The starting design is a 65-residue helical minibinder that lays two of its helices against ribosome-binding factor A from Chloroflexota.

Target sequence: MPYRIERVNALLREEIGSVLAGELNDPRISPMASVTRVETSRDLSFARVYVSVLGTDEEKADTMEALKSASGFIHRSIRPHLRMRNVPHLAFHLDEAIEKGAEMVAFIDEVIRRDKEIATQHGDPDPPLDDTQ

Starting binder: ESREQRIYKRDSRELFRLRQQSRDPRLRQRALNAMNDSSRAFNDGDYARAIRIARDAIAELRRAQ

A model of the two together, with the target as the first chain:
Amino acid sequence: MPYRIERVNALLREEIGSVLAGELNDPRISPMASVTRVETSRDLSFARVYVSVLGTDEEKADTMEALKSASGFIHRSIRPHLRMRNVPHLAFHLDEAIEKGAEMVAFIDEVIRRDKEIATQHGDPDPPLDDTQ
Amino acid sequence: ESREQRIYKRDSRELFRLRQQSRDPRLRQRALNAMNDSSRAFNDGDYARAIRIARDAIAELRRAQ
Repeated sequence: MPYRIERVNALLREEIGSVLAGELNDPRISPMASVTRVETSRDLSFARVYVSVLGTDEEKADTMEALKSASGFIHRSIRPHLRMRNVPHLAFHLDEAIEKGAEMVAFIDEVIRRDKEIATQHGDPDPPLDDTQ
Repeated sequence: ESREQRIYKRDSRELFRLRQQSRDPRLRQRALNAMNDSSRAFNDGDYARAIRIARDAIAELRRAQ
């Protein structure tokens, strides 16, 4: 019986996501980056890895450039955790095929803007209590 | 905008709020994955699944507090 491609896609998503969460230290990679979908070729030679990045176009571009640069490292990092004779080579693509991300992004942007407004609210941090002088 | 769409947006906001409060990198990543999976289900028209995914992740984050 041939591999079920759906199972391979799920395994790759899980393993690549784990590397993204804990093993990449490139500051160009957004903390809002996540693997959303994997599409593996039928011969298992390559996989298209779709990544969502919540943020600006610059953050998206920086993340994708970093992932492209790290593709060999990611491939090596996932190989020991897979029971595959040949682990597919990875091609990273930004997941923007559907703009429901635009509505979710608007929700996220609202919260992100609120965090920035906390940083810019009037006045200094409350400095007096930590010195007591 | 349908009732299911309103529920999805509300739950998505709560999921994100709880995620931003979490200091656990693994929980933060799992929450982000859930946000994306929920959005995908929503775009596919499976509103019940979209809402269930978001609520399961909310519950996980609340247990970790």

The binder's first helix rests Phe16 on the target's Met32, Ile108 and Val111. Its second helix crosses the target strand around Ser34 and reaches Met104. All structures and binding outcomes here come from computation, and none has been measured. Every change is made to the binder, starting from the current lead.

Should we worry about K9M, L32F and M35Q? Lys9 grazes target Phe107, Leu32 sits on target Met32, Ala33 and Ser34, and Met35 lies against target Met104 and Ile108. Yes, predicted binding is far worse, and no convincing pose emerges. Crowding at position 32 or a polar group at 35 could be responsible.

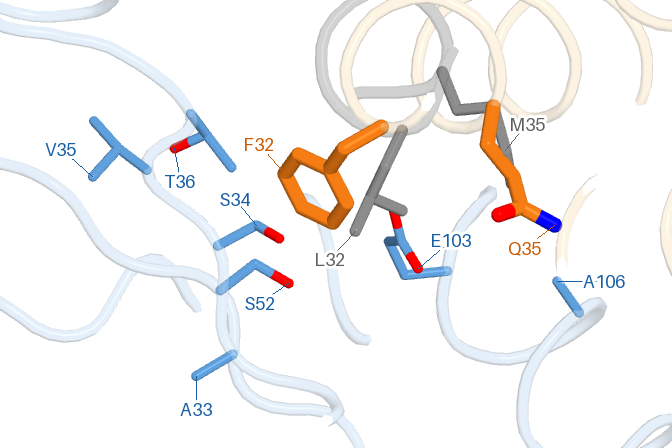
L32F and M35Q near target Ala33, Ser34 and Ser52, with old side chains gray, new ones orange and target residues blue. Dashes in these pictures mark polar contacts in a single prediction; the description keeps to bonds found in a majority of the models.

What follows from D37Y and N43I, given that Asp37 forms a salt bridge with target Arg13 and Asn43 touches target Lys100? Predicted binding is greatly reduced. The binder has no reliable placement, perhaps because tyrosine cannot replace the lost charge pair.

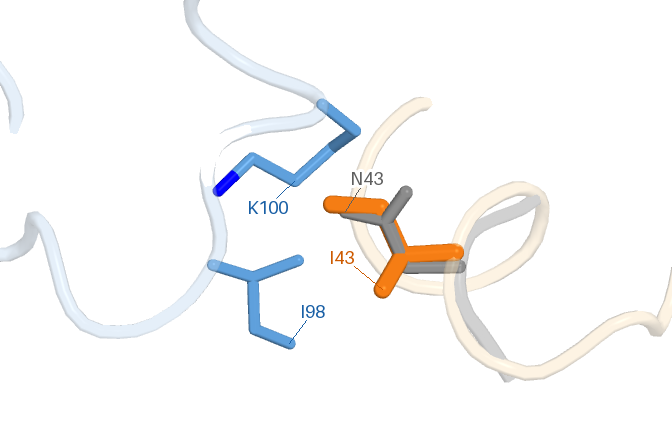
N43I beside target Ile98 and Lys100, overlaid on the earlier pose.

Binder Arg40 pairs with target Asp95 but also sits near the target's like-charged Arg37. What does R40D do to affinity, together with N43F beside target Lys100? The pair is predicted to lower it, leaving the pose uncertain. An aspartate may simply trade one repulsion for another, this time with Asp95.

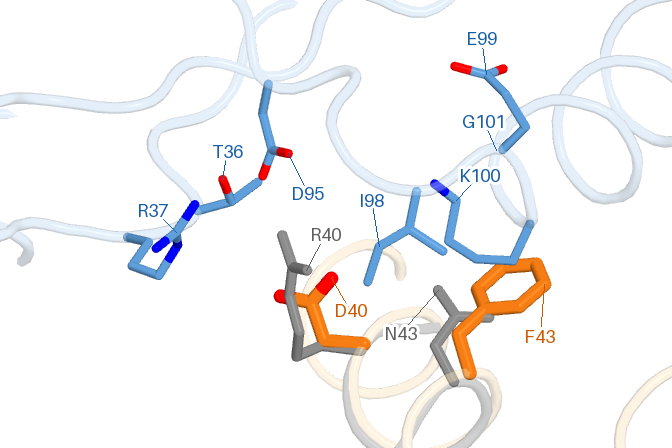
R40D and N43F on the earlier pose, near target Arg37, Asp95 and Lys100.

Is there any benefit from S12L, E14V, N33K and N43M? Ser12 and Glu14 have no regular partners, while Asn33 hydrogen-bonds to target Ser34 and Asn43 meets target Lys100. None: the set is a large predicted liability, with no settled pose. Lysine might sit poorly near the target's positive Arg13, though any of the four could contribute.

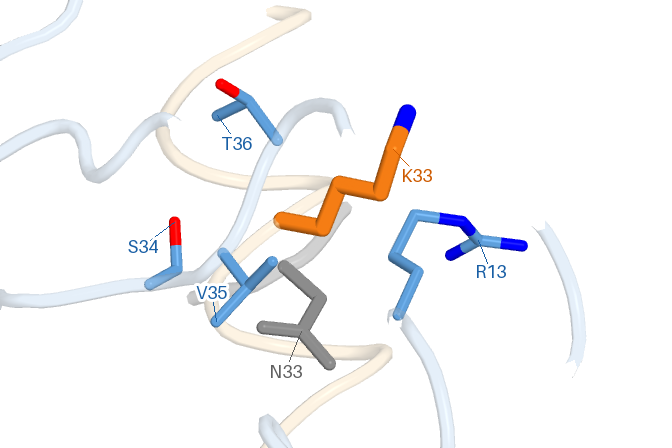
N33K near target Arg13, Ser34 and Thr36.

Are Q20T, L32H, M35N and S39F an upgrade? Gln20 has no steady partner, Leu32 covers the target's Met32 to Ser34, and Met35 and Ser39 both touch target Met104. No, they are a steep predicted downgrade. There is no trustworthy pose to inspect, but making two greasy contact residues polar is a plausible cost.

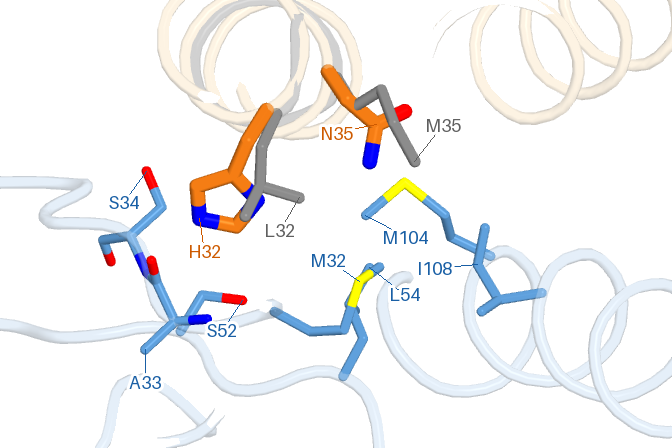
L32H and M35N on the earlier pose, with target Met32, Leu54, Met104 and Ile108.

Do S12A and S39I loosen the binder's hold, when Ser12 has no lasting contact and Ser39 touches only target Met104? No, the predicted hold becomes firmer, and this variant becomes the current lead. Ala12 meets target Phe107, and Ile39 nestles among target Leu54, Ile98, Met104 and Ile108. Covering that hydrophobic patch probably outweighs the loss of binder Asn36's hydrogen bond to target Ser34, although neither change is tested alone.

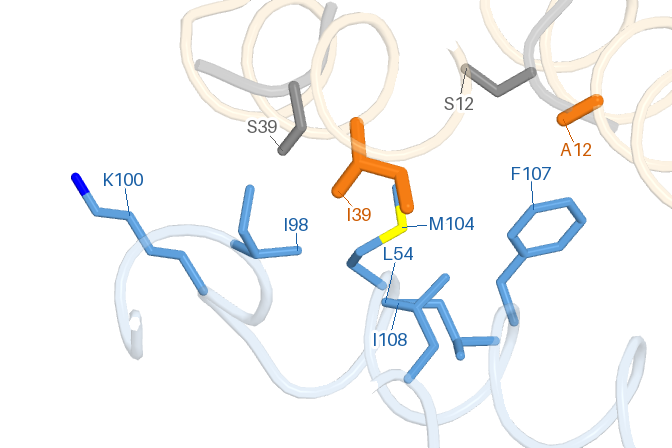
S39I and S12A with target Leu54, Ile98, Met104 and Phe107.

Might I39Q, R40T and F42Y spoil binding? Ile39 occupies that patch, Arg40 pairs with target Asp95, and Phe42 leans on target Met104. Yes, binding is predicted to worsen sharply, and the pose becomes unreliable. A polar amide on greasy surface and a missing salt bridge are both reasonable suspects.

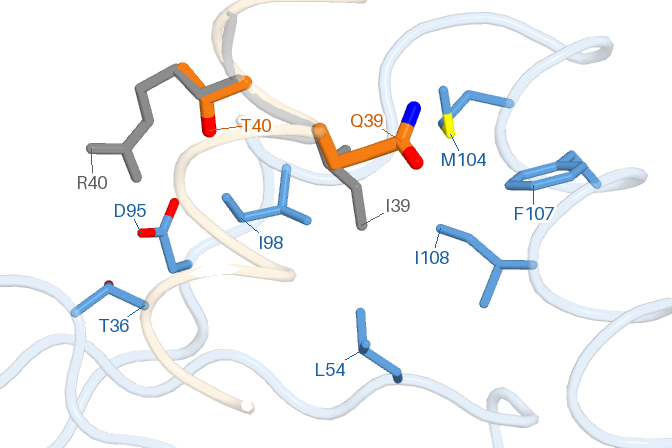
I39Q and R40T on the earlier pose, near target Leu54, Asp95 and Ile98.

Binder Phe16 now touches target Met32, Val111, Ile112 and Asp115, while Asn33 and Asn43 hydrogen-bond to the target's Ser34 and Ile98 backbone, respectively. What is the consequence of F16H, N33H and N43Y? Much weaker predicted binding, without a dependable pose. Histidine is more polar than phenylalanine, and rings may not fit where the small asparagines make their bonds.

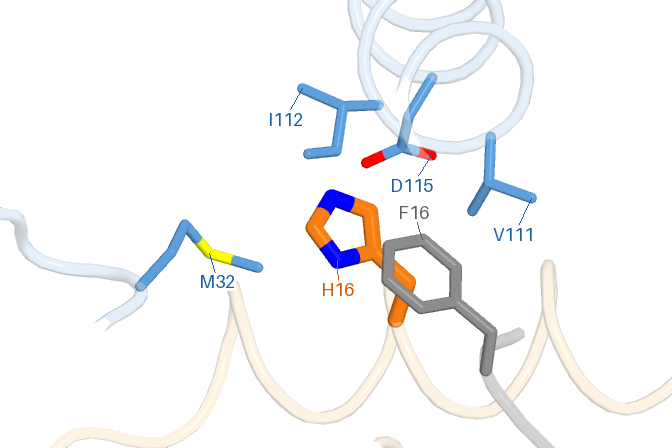
F16H among target Met32, Val111, Ile112 and Asp115.

How does affinity respond to R3E, K9R, F16V and R30K? Arg3 and Arg30 lack steady contacts, Lys9 pairs with target Glu103 and touches Phe107, and Phe16 lies against the target patch around Val111. Computed affinity falls. Arg9 keeps lysine's partners, but Val16 loses touch with the target, and binder Ala12 and Gln20 lose contacts too. Valine seems too short to reach in this pose.

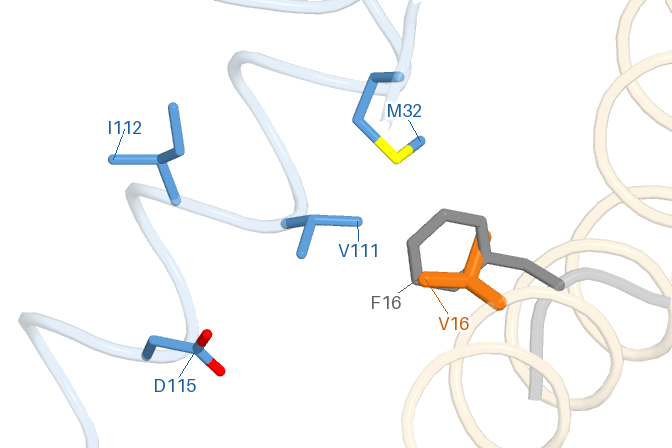
F16V with target Met32, Val111, Ile112 and Asp115.

Is anything gained from R13Q and I39Q, where binder Arg13 rests on target Phe107 and Ile39 on the target patch around Leu54? No, the predicted cost is heavy, and no clear pose remains. Both variants carrying Gln39 fare badly, which suggests that the patch prefers a hydrocarbon, though each has other changes too.

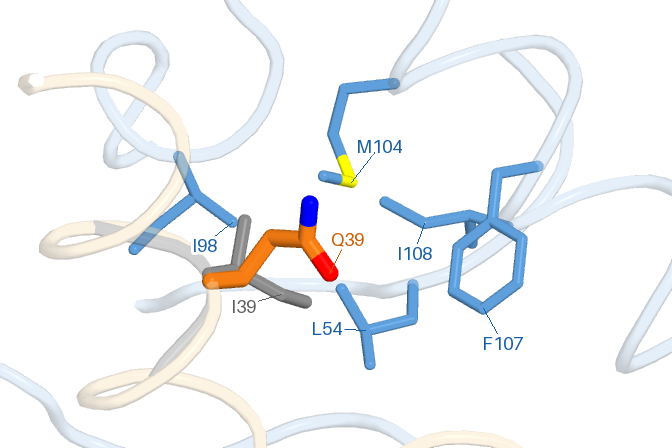
I39Q on the earlier pose, among target Leu54, Ile98, Met104 and Ile108.

Would K9R, F16L, R19K and Q29F be a step up? Lys9 and Phe16 lie by target Glu103 and Val111, Arg19 hydrogen-bonds to the backbone of target Pro31, and Gln29 bonds to target Ser34. No, the prediction is a long step down, with no well-defined placement. A phenylalanine side chain cannot make glutamine's hydrogen bond, which may be part of the reason.

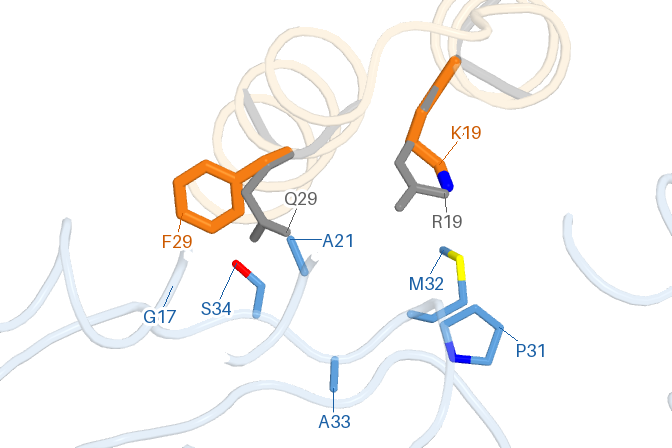
Q29F and R19K on the earlier pose, near target Ala21, Pro31 and Ser34.

Do N33K and N36D weaken the grip? Asn33 bonds to target Ser34, while Asn36 touches target Thr36 and bonds to Ser52. Yes, the modelled grip is far weaker, and the binder finds no convincing position. These target strands appear to favor neutral hydrogen-bonding partners, since charges are costly to shield from water.

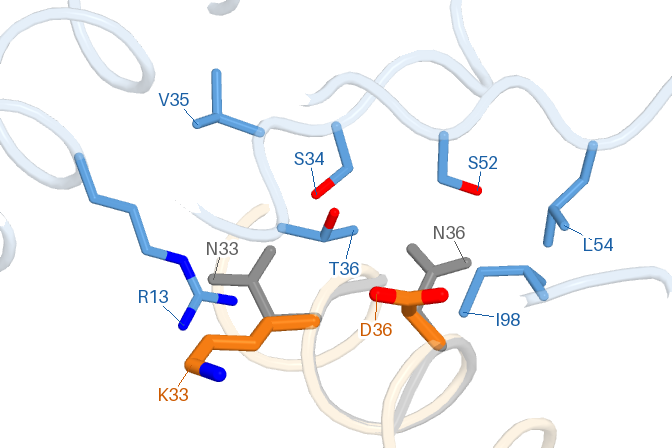
N36D and N33K on the earlier pose, facing target Ser34, Thr36 and Ser52.

Are R19I and Q20R cause for concern, given that Arg19 bonds to the backbone of target Pro31 and Gln20 to target Asp115? No, binding is predicted to improve, and both changes join the current lead. Ile19 settles against target Met32, and Arg20 forms a salt bridge with Asp115. Binder Asn36 also takes over from Asn33 in bonding to target Ser34. The greasy contact, the charge pair or both may explain the gain.

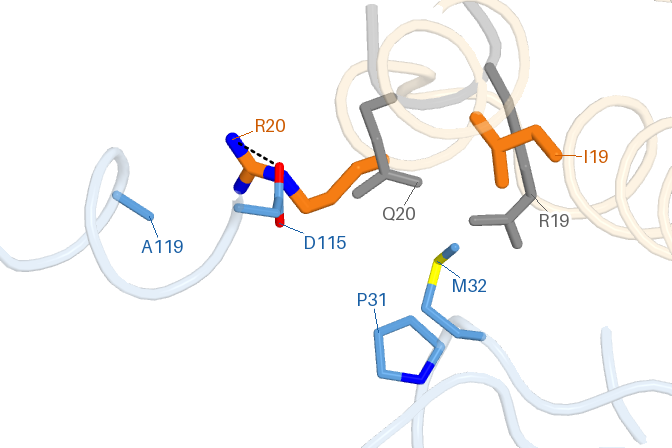
Q20R and R19I with target Pro31, Met32 and Asp115.

What comes of K9R, F16V and M35F? Lys9 contacts target Glu103 and Phe107, Phe16 spans target Met32, Leu54, Val111, Ile112 and Asp115, and Met35 touches target Leu54. Predicted binding is enhanced, making this the current lead.

The pose shifts: Phe35 lies on target Leu54 and Ala102, Val16 reaches Leu54, and Arg9 meets target Ile108. Binder Arg13 gains a salt bridge to target Asp109, while Arg20 loses its own. K9R and F16V were part of a losing set earlier, so context matters. The larger residue at 35 may complement the smaller one at 16, but the two variants also differ elsewhere.

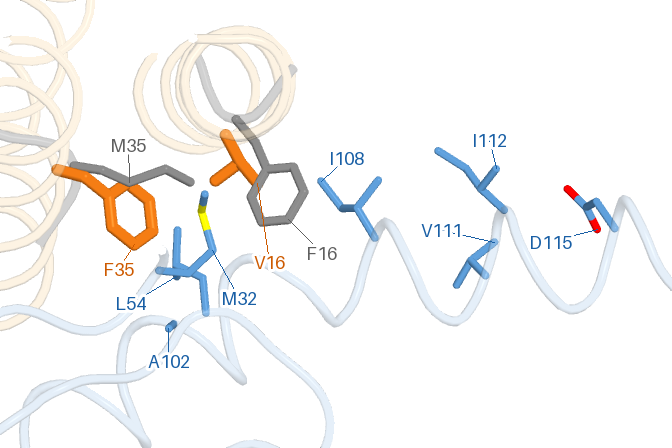
F16V and M35F with target Met32, Leu54, Ala102 and Ile108.

What do E4Y, Q5E, R13E and D37E do to affinity? Glu4 and Gln5 have no stable partners, binder Arg13 pairs with target Asp109, and Asp37 pairs with the target's own Arg13. They raise predicted affinity, and all four enter the current lead. Glu37 keeps the salt bridge, while the other three make no steady contact. With one bridge lost and none added, the contacts do not explain the gain.

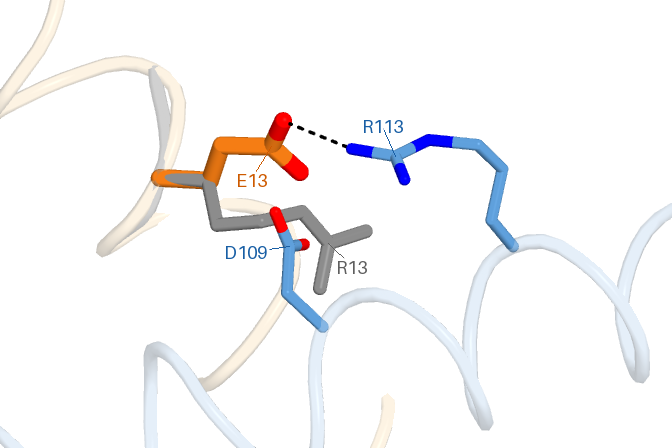
R13E near target Asp109 and Arg113, with the earlier binder overlaid on the variant's pose.

Do E1V and Q29V bring any benefit? Glu1 has no regular partner, whereas Gln29 touches target Ala21 and hydrogen-bonds to the backbone of target Ala33. No, they are a major predicted liability. Val1 stays unengaged, and Val29 still touches Ala21 but cannot make the bond, so that loss is the likelier cause.

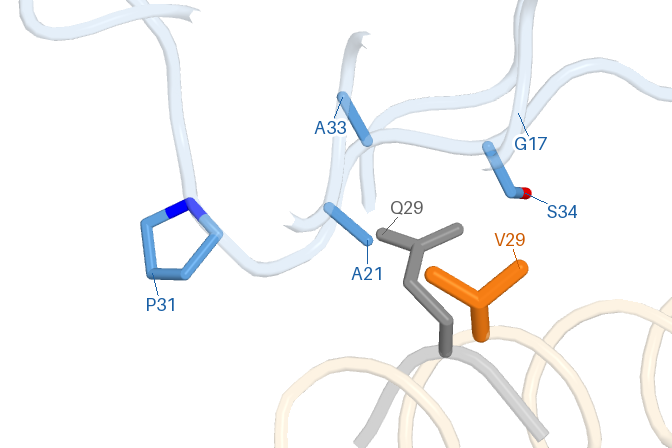
Q29V near target Ala21, Ala33 and Ser34.

The best design overall carries E4Y, Q5E, K9R, S12A, R13E, F16V, R19I, Q20R, M35F, D37E and S39I. It is predicted to bind far better than the start, with a confidently modelled interface.

Final binder: ESRYERIYRRDAEELVRLIRQSRDPRLRQRALNAFNESIRAFNDGDYARAIRIARDAIAELRRAQ

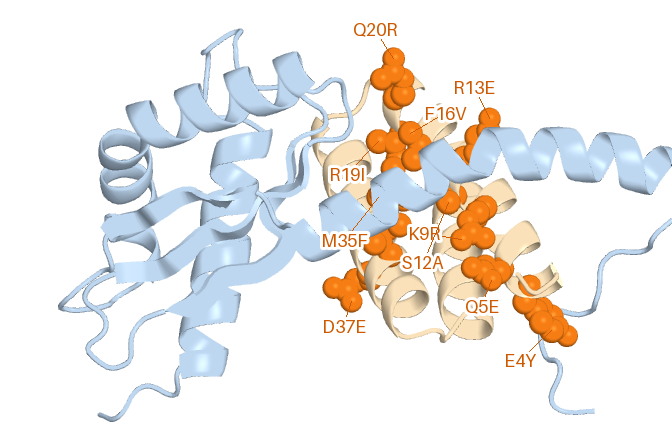
The final complex, with the target pale blue, the binder pale orange and side chains that differ from the start as orange spheres.

For this target, the predictions favor a hydrophobic core on the binder. Val16, Leu32 and Phe35 gather around target Leu54, Ile19 covers target Met32, Ile39 meets target Ile98 and Gly101, and Phe42 rests on target Met104. Around that core they favor neutral amides: Gln29 bonding to the target's Ala33 backbone, Asn36 to its Ser34, and Asn43 to its Ala97 backbone. An acidic residue at binder position 37 suits target Arg13, and binder Arg40, which bonds to the backbone of target Thr36, appears worth keeping.

The predictions argue against polar replacements for the core residues at binder positions 32, 35 and 39, and against trading the amides at 29, 33, 36 and 43 for greasy, bulky or charged side chains. A small residue at 16 is favored only in the shifted pose seen alongside Phe35. Because every trial combines changes, these preferences are inferences, and neighboring side chains are best chosen together.